Side-chain changes in a minibinder against an EngC GTPase domain

The target, an EngC GTPase domain-containing protein from Gammaproteobacteria: MSKRKLSRQQRWRIEKVQAERARRSEQRDVQDSRKLAAGEYGPEQPGRVIAHFGRTLDVRGDGGGDPVRCHLRANLEGLVTGDRVVWRAAHDSSGNVVDGVVVARSERQNVLERPDARGQLKPVAANIDQILIVFAVEPAPHPNLIDRYLVAAEATGIAPVLVLNKIDLLPEDGGELTELLRRYEALGYAW

The starting 63-residue binder: MRRIKRYNVKLISTTEEKDANILPLEADDGKTLIAIIMLQPSPEELEEMKEKLKNATIIIITR

The two are predicted to dock like this:
Amino acid sequence: MSKRKLSRQQRWRIEKVQAERARRSEQRDVQDSRKLAAGEYGPEQPGRVIAHFGRTLDVRGDGGGDPVRCHLRANLEGLVTGDRVVWRAAHDSSGNVVDGVVVARSERQNVLERPDARGQLKPVAANIDQILIVFAVEPAPHPNLIDRYLVAAEATGIAPVLVLNKIDLLPEDGGELTELLRRYEALGYAW
Amino acid sequence: MRRIKRYNVKLISTTEEKDANILPLEADDGKTLIAIIMLQPSPEELEEMKEKLKNATIIIITR
Repeated sequence: MSKRKLSRQQRWRIEKVQAERARRSEQRDVQDSRKLAAGEYGPEQPGRVIAHFGRTLDVRGDGGGDPVRCHLRANLEGLVTGDRVVWRAAHDSSGNVVDGVVVARSERQNVLERPDARGQLKPVAANIDQILIVFAVEPAPHPNLIDRYLVAAEATGIAPVLVLNKIDLLPEDGGELTELLRRYEALGYAW
Repeated sequence: MRRIKRYNVKLISTTEEKDANILPLEADDGKTLIAIIMLQPSPEELEEMKEKLKNATIIIITR
């Protein structure tokens, strides 16, 4: 893919950012090599972020297994649930994984964002496979409200699904909600 | 023809929760799901939903 034409200032800014990333990656590699020589960290491997707790994360390796608590290198910030990462495990003397370090974040395929209290968009999750929009029989939602959420979800490119909660409150004849259910093949959660 | 998708999910807890009505879920095949609660539940209702979602099977039937 050919690059778009950029101003000299824009190209210089891009080159500066790329040089900074290369410098940071080099510094990280030196630290990791020292720890590998001491037997603390293994090779780079792919994984995904499960939960985040400020400067620590739970990461599940792509090979499976339990999540591993990882610390976040100083140059990484803003990781959320669903982020794909490159990480290294730390092993104890028995070869068990005990913690790790996240060394890079992969490019996101999608991201769900919402405004914070100051109106700034903040990521909530990334690389989302399904959005479930949950509503209840009582109070019954207006159909226009449902349609607005569906439109917003479709605009993100993330496939939404409607989930009806509290189905035990349906009128005996089913009414309008039964007809709605027939149009949407959405199911509730473990009941 | 209908399509059936099944997810065995776990509720993801994080200390940076800012949206009580947005609940992230991890499926056992590595997929990430997001549940958006359209009506603001009471704290008791939200905790009940979280408890049901700790380990759940979600079946989606679509056209």

In the starting model, the binder's third strand paired with the target backbone from Asp129 to Val134. Binder Met38 lay in a hydrophobic patch formed by target Ile133, Phe135, Leu145, Ile146 and Tyr149. The binder's first strand ran along target Ile50 to Gly54, while its Glu26 formed salt bridges with target Arg48 and Arg60. Every structure and outcome here came from computation, not from an assay. Each variant was built on, and compared with, the best design so far, called the incumbent.

T15Q+R63K was computed to be about neutral. Binder Gln15 kept threonine's packing on target Phe53 and added hydrogen bonds to the backbone of His52 and Gly54, but Lys63 lost arginine's salt bridge to target Glu185. Gain and loss may have canceled.

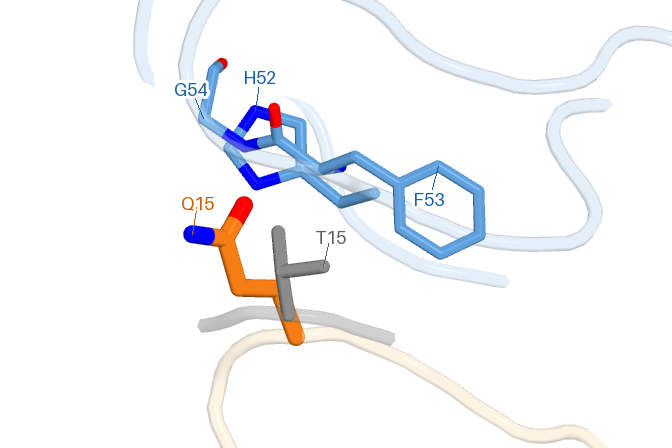
T15Q beside target His52, Phe53 and Gly54, with the old side chain gray, the new one orange and target residues blue. Here and below, any dashes link polar atoms that lie close in one sampled model; the text goes by what most predictions agree on, which may be fewer bonds.

K52R also left the prediction essentially unchanged. In the binder's helix, lysine had made no steady contact, whereas the longer arginine hydrogen-bonded to target Asn165. Meanwhile, binder Arg63 lost its salt bridge.

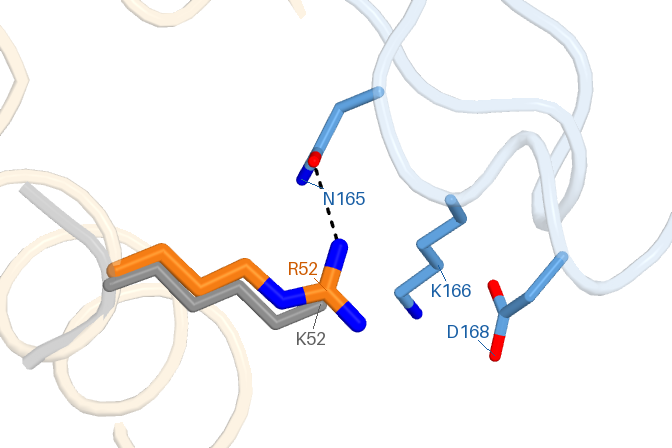
K52R near target Asn165, Lys166 and Asp168, with the old binder laid onto the new pose.

G30S+L33F+A35I+L39A was strongly disfavored by the calculation. Binder Gly30 had bonded through its backbone to target Arg48, while Leu33, Ala35 and Leu39 lay along the pairing strand. Reshaping that strand may have spoiled its fit, but no reliable complex emerged to show how.

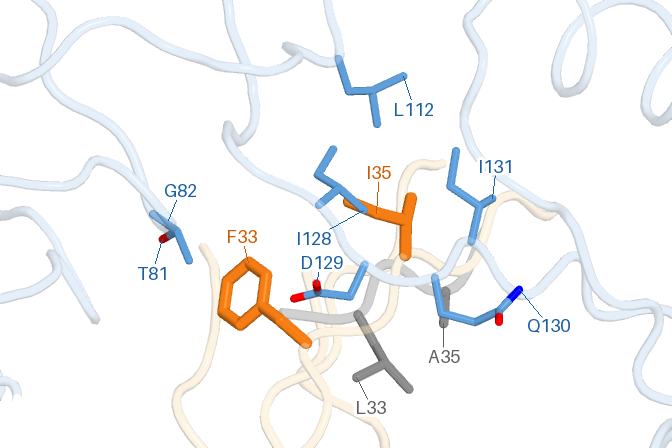
L33F and A35I laid onto the earlier pose, near target Thr81, Gly82, Leu112 and Ile128 to Ile131.

T14F+G30D+M49Q+I58L was expected to be a weaker binder. Phenylalanine lacked the hydroxyl that had linked binder Thr14 to the target's His52 backbone, and leucine reshaped a side chain resting on target Leu132. The placement was uncertain, and no single change could be blamed.

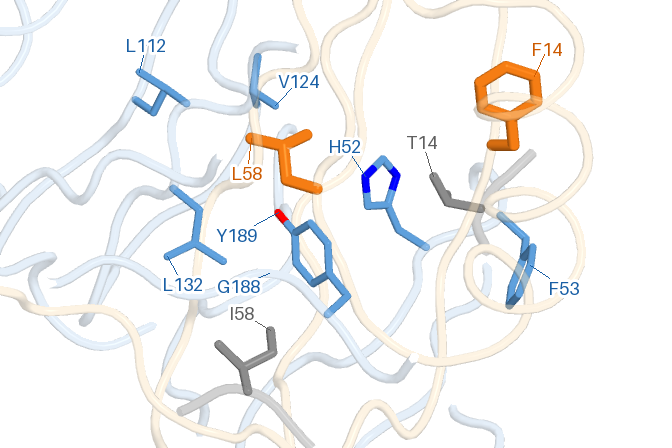
T14F and I58L laid onto the earlier pose, with target residues including His52, Phe53 and Leu132.

D19Y+L33N was neither favored nor disfavored. Binder Tyr19 gave up aspartate's salt bridge to target Arg114. In a shifted pose, Asn33 exchanged leucine's packing on target Gln130 for contact with Ile128 and hydrogen bonds to the backbone of Asn127, Asp129 and Gln130, perhaps compensating.

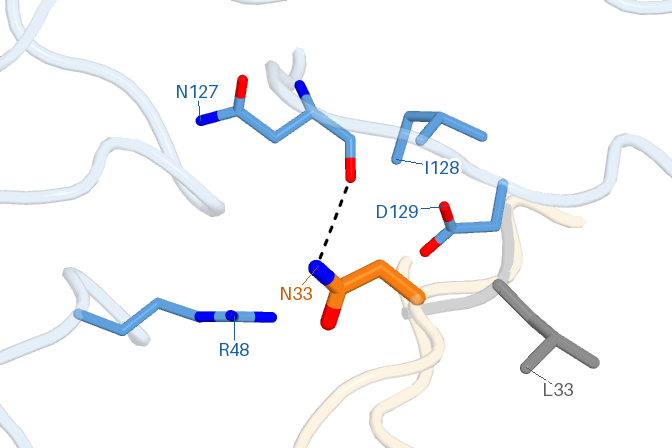
L33N near target Arg48, Asn127, Ile128 and Asp129, with the old binder laid onto the new pose.

E16S+G30W+K52L+T62Y was computed to be highly unfavorable. Binder Glu16 had hydrogen-bonded to the target's Gly54 backbone, which the shorter serine might not reach, and tryptophan put great bulk into the loop beside target Arg48. Lacking a dependable pose, both explanations remained conjectures.

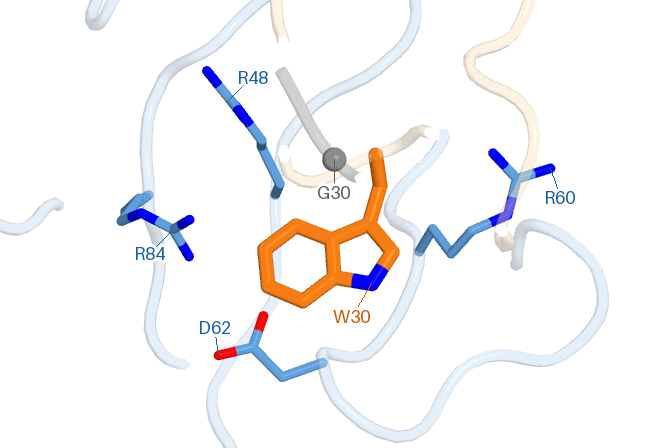
G30W near target Arg48, Arg60, Asp62 and Arg84.

With I61Y, predicted binding stayed about level. Neither side chain at this position in the binder's last strand touched the target steadily. Binder Arg63 again lost its salt bridge, suggesting that this link mattered little.

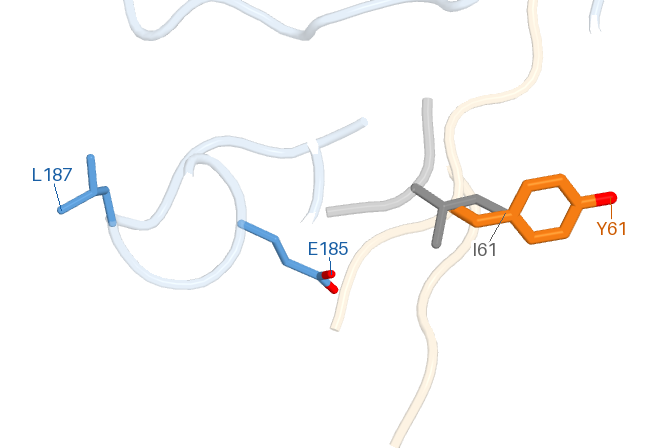
I61Y near target Glu185 and Leu187.

E17F+P24F was expected to be a stronger binder and became the incumbent. Binder Glu17 had made no steady contact, and Pro24 had only grazed target Thr81. Now Phe17 packed on target Arg114, and Phe24 on Thr81, Gly82 and Ala125. The pose shifted, bringing binder Asp19 and Ala20 against target Tyr149. The broad rings probably covered surface that had been left open, though their contributions could not be separated.

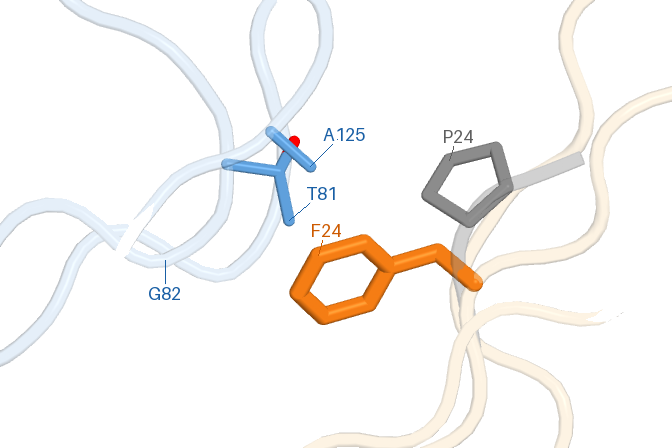
P24F against target Thr81, Gly82 and Ala125.

K31T made no appreciable difference to the calculation. Threonine in this binder loop packed on target Asp129 as lysine had, so a positive charge seemed unnecessary there.

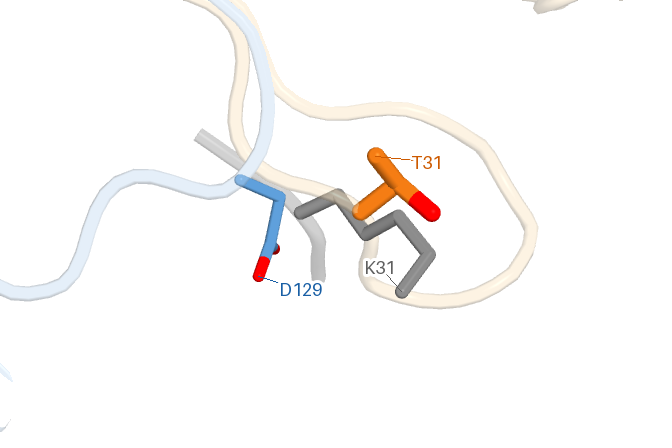
K31T beside target Asp129.

L33N+L39K+I58L+I60T was expected to be a much weaker binder. Binder Leu39 had packed on target Pro141, Ile58 on Leu132, and Ile60 on Gln130 and Val161. Making nonpolar contacts charged or polar was a plausible cause, especially as Asn33 had been tolerated earlier, but the complex could not be modeled reliably.

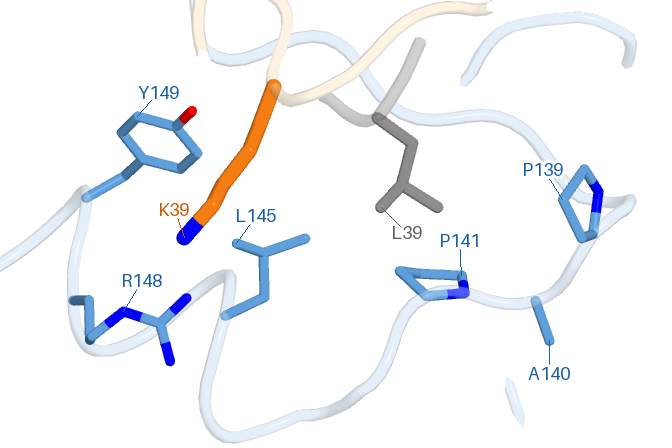
L39K near target Pro139 to Pro141, Leu145, Arg148 and Tyr149.

M38E was favored by the calculation and was carried forward. Methionine had filled the target's hydrophobic patch, whereas glutamate only brushed Val134. The pairing strand had slipped by one residue, with binder Leu33 and Ile37 taking over backbone bonds originally made by Thr32 and Ile36. That would bring binder Leu39 into methionine's place. Burying a charge is costly, so glutamate probably helped by promoting this new register.

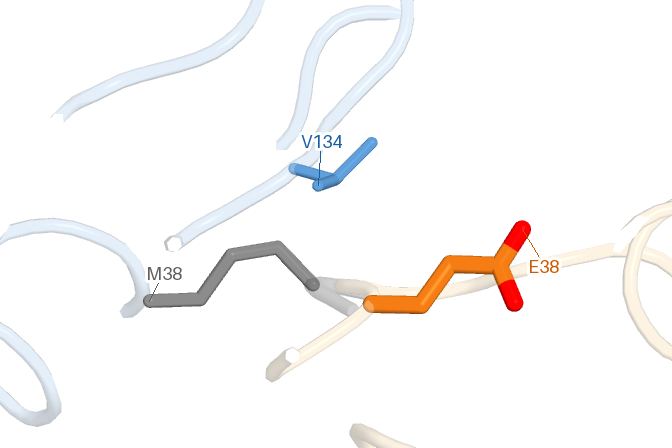
M38E near target Val134, with the old binder laid onto the new pose.

L33R+Q40Y was computed to be unfavorable. Binder Arg33 kept leucine's backbone bonds but set a positive charge against target Arg48. Tyr40 added target Ala140 to glutamine's contacts with Pro141 and Leu145, while binder Ile36 and Ile58 lost packing. Charge repulsion was a likely, though unisolated, cause.

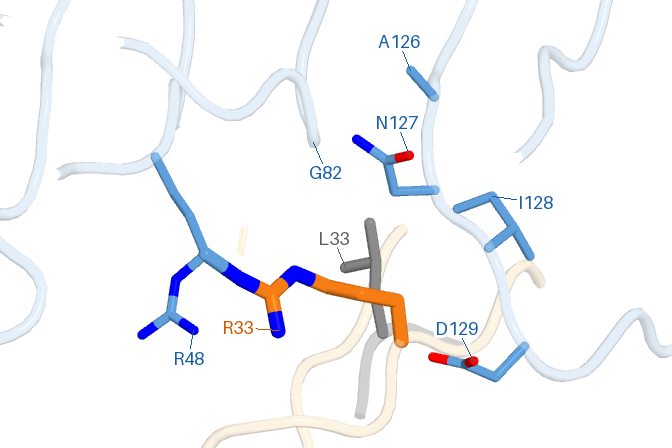
L33R near target Arg48, Gly82 and Ala126 to Asp129.

The calculation heavily disfavored K10I+I37V. Isoleucine removed the binder's Lys10 charge from beside target Arg60, seemingly a relief. Valine, however, shortened binder Ile37, which had packed on target Ile133 and Tyr149 from the paired strand. That loss may have been costly, but no trustworthy pose was available to check it.

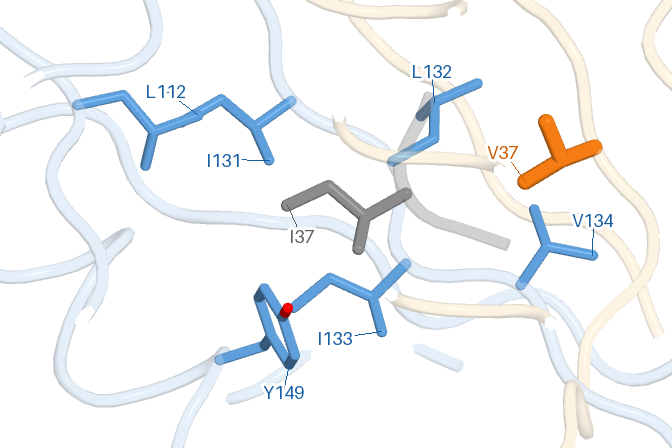
I37V laid onto the earlier pose, near target Leu112, Ile131 to Val134 and Tyr149.

S13N+T15K+Q40E+I61P was computed to be favorable and replaced the incumbent. Binder Asn13 kept serine's contacts with target Ile50 and Ala51, and added a hydrogen bond to Thr81. Pro61 packed on target Val161, where isoleucine had made no steady contact. Lys15 only skimmed target Val124, and Glu40 kept Leu145 but lost Pro141. The new contacts offered a plausible explanation, but the credit belonged to the set.

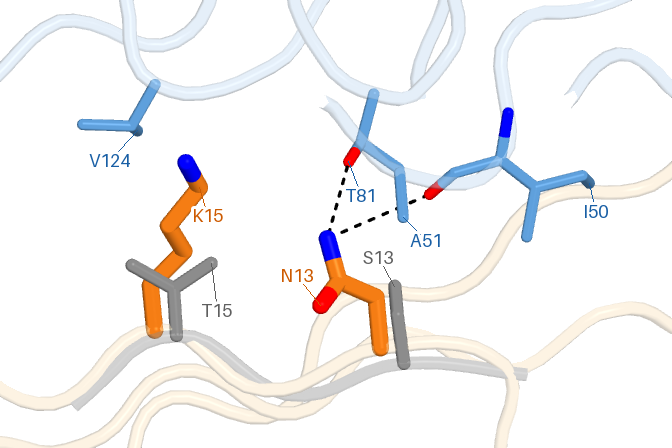
S13N and T15K near target Ile50, Ala51, Thr81 and Val124.

I36M was expected to bind about as well as the incumbent. Methionine packed on target Leu132 and Val134 just as isoleucine had, suggesting that either nonpolar shape suited this strand position.

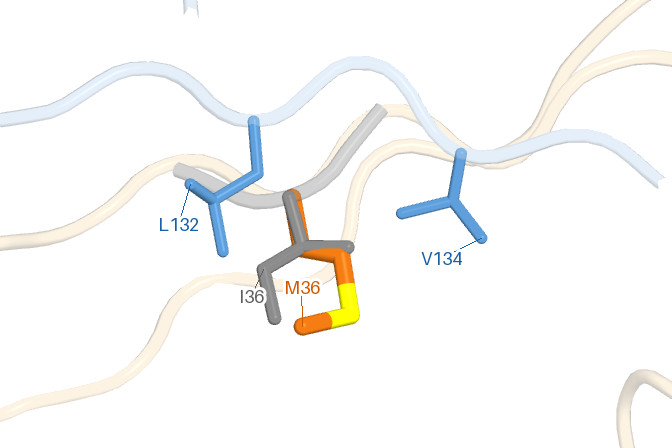
I36M against target Leu132 and Val134.

K10R was neutral in the calculation. Like lysine, the binder's arginine held a positive charge near target Arg60, leaving the electrostatics much the same.

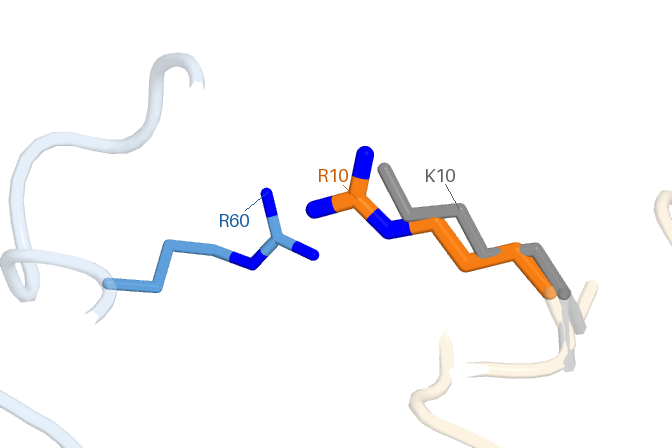
K10R beside target Arg60.

K15N likewise produced no clear computed change. Both binder side chains made only glancing contact with target Val124, so Lys15 probably contributed little by itself.

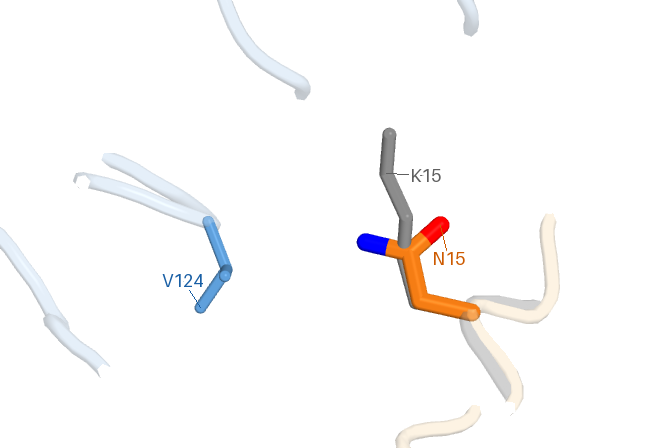
K15N near target Val124.

The best design overall carried S13N+T15K+E17F+P24F+M38E+Q40E+I61P. It was predicted to bind far better than the starting design, with a confidently modeled interface.

Its sequence: MRRIKRYNVKLINTKEFKDANILFLEADDGKTLIAIIELEPSPEELEEMKEKLKNATIIIPTR

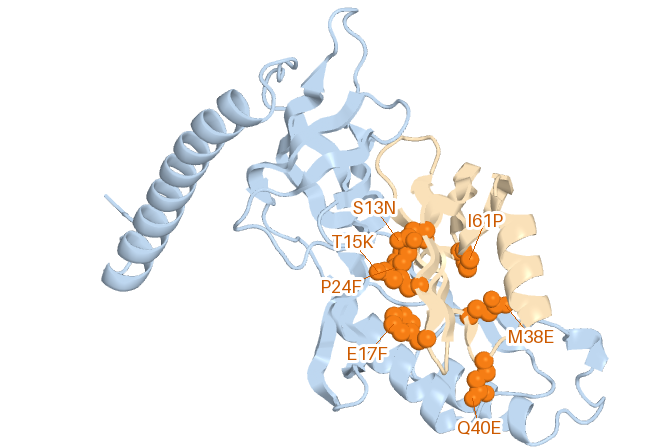
The final complex, with the target pale blue, the binder pale orange and side chains that differ from the start as orange spheres.

The predictions favored a binder that paired a strand with target Asp129 to Val134, using the backbone of binder residues 33, 35, 37 and 39. Nonpolar side chains suited this core: isoleucine or methionine at 36 against target Leu132 and Val134, Ile37 against Ile133 and Tyr149, and Leu39 in the patch around Phe135, Leu145 and Ile146. Glutamate at 38 was preferred to methionine, apparently for the register it encouraged.

Around that core, the calculations favored aromatic rings at binder positions 17 and 24, over target Arg114 and Val124 and over Thr81, Ala125 and Ile128, respectively. Binder Asp19 met target Arg114 and Arg148, Glu26 met Arg48 and Arg60, and Glu45 met Lys166, so acidic side chains suited these basic flanks. Binder Asn13 supplied hydrogen bonds near target Ile50 and Thr81, while Ile60 and Pro61 covered Leu132 and Val161.

The features to avoid were less certain, because each was tested alongside other changes. The predictions cautioned against a positive charge at binder position 33 beside target Arg48, a smaller side chain at 37, loss of nonpolar bulk at 39 or 60, and replacement of Gly30.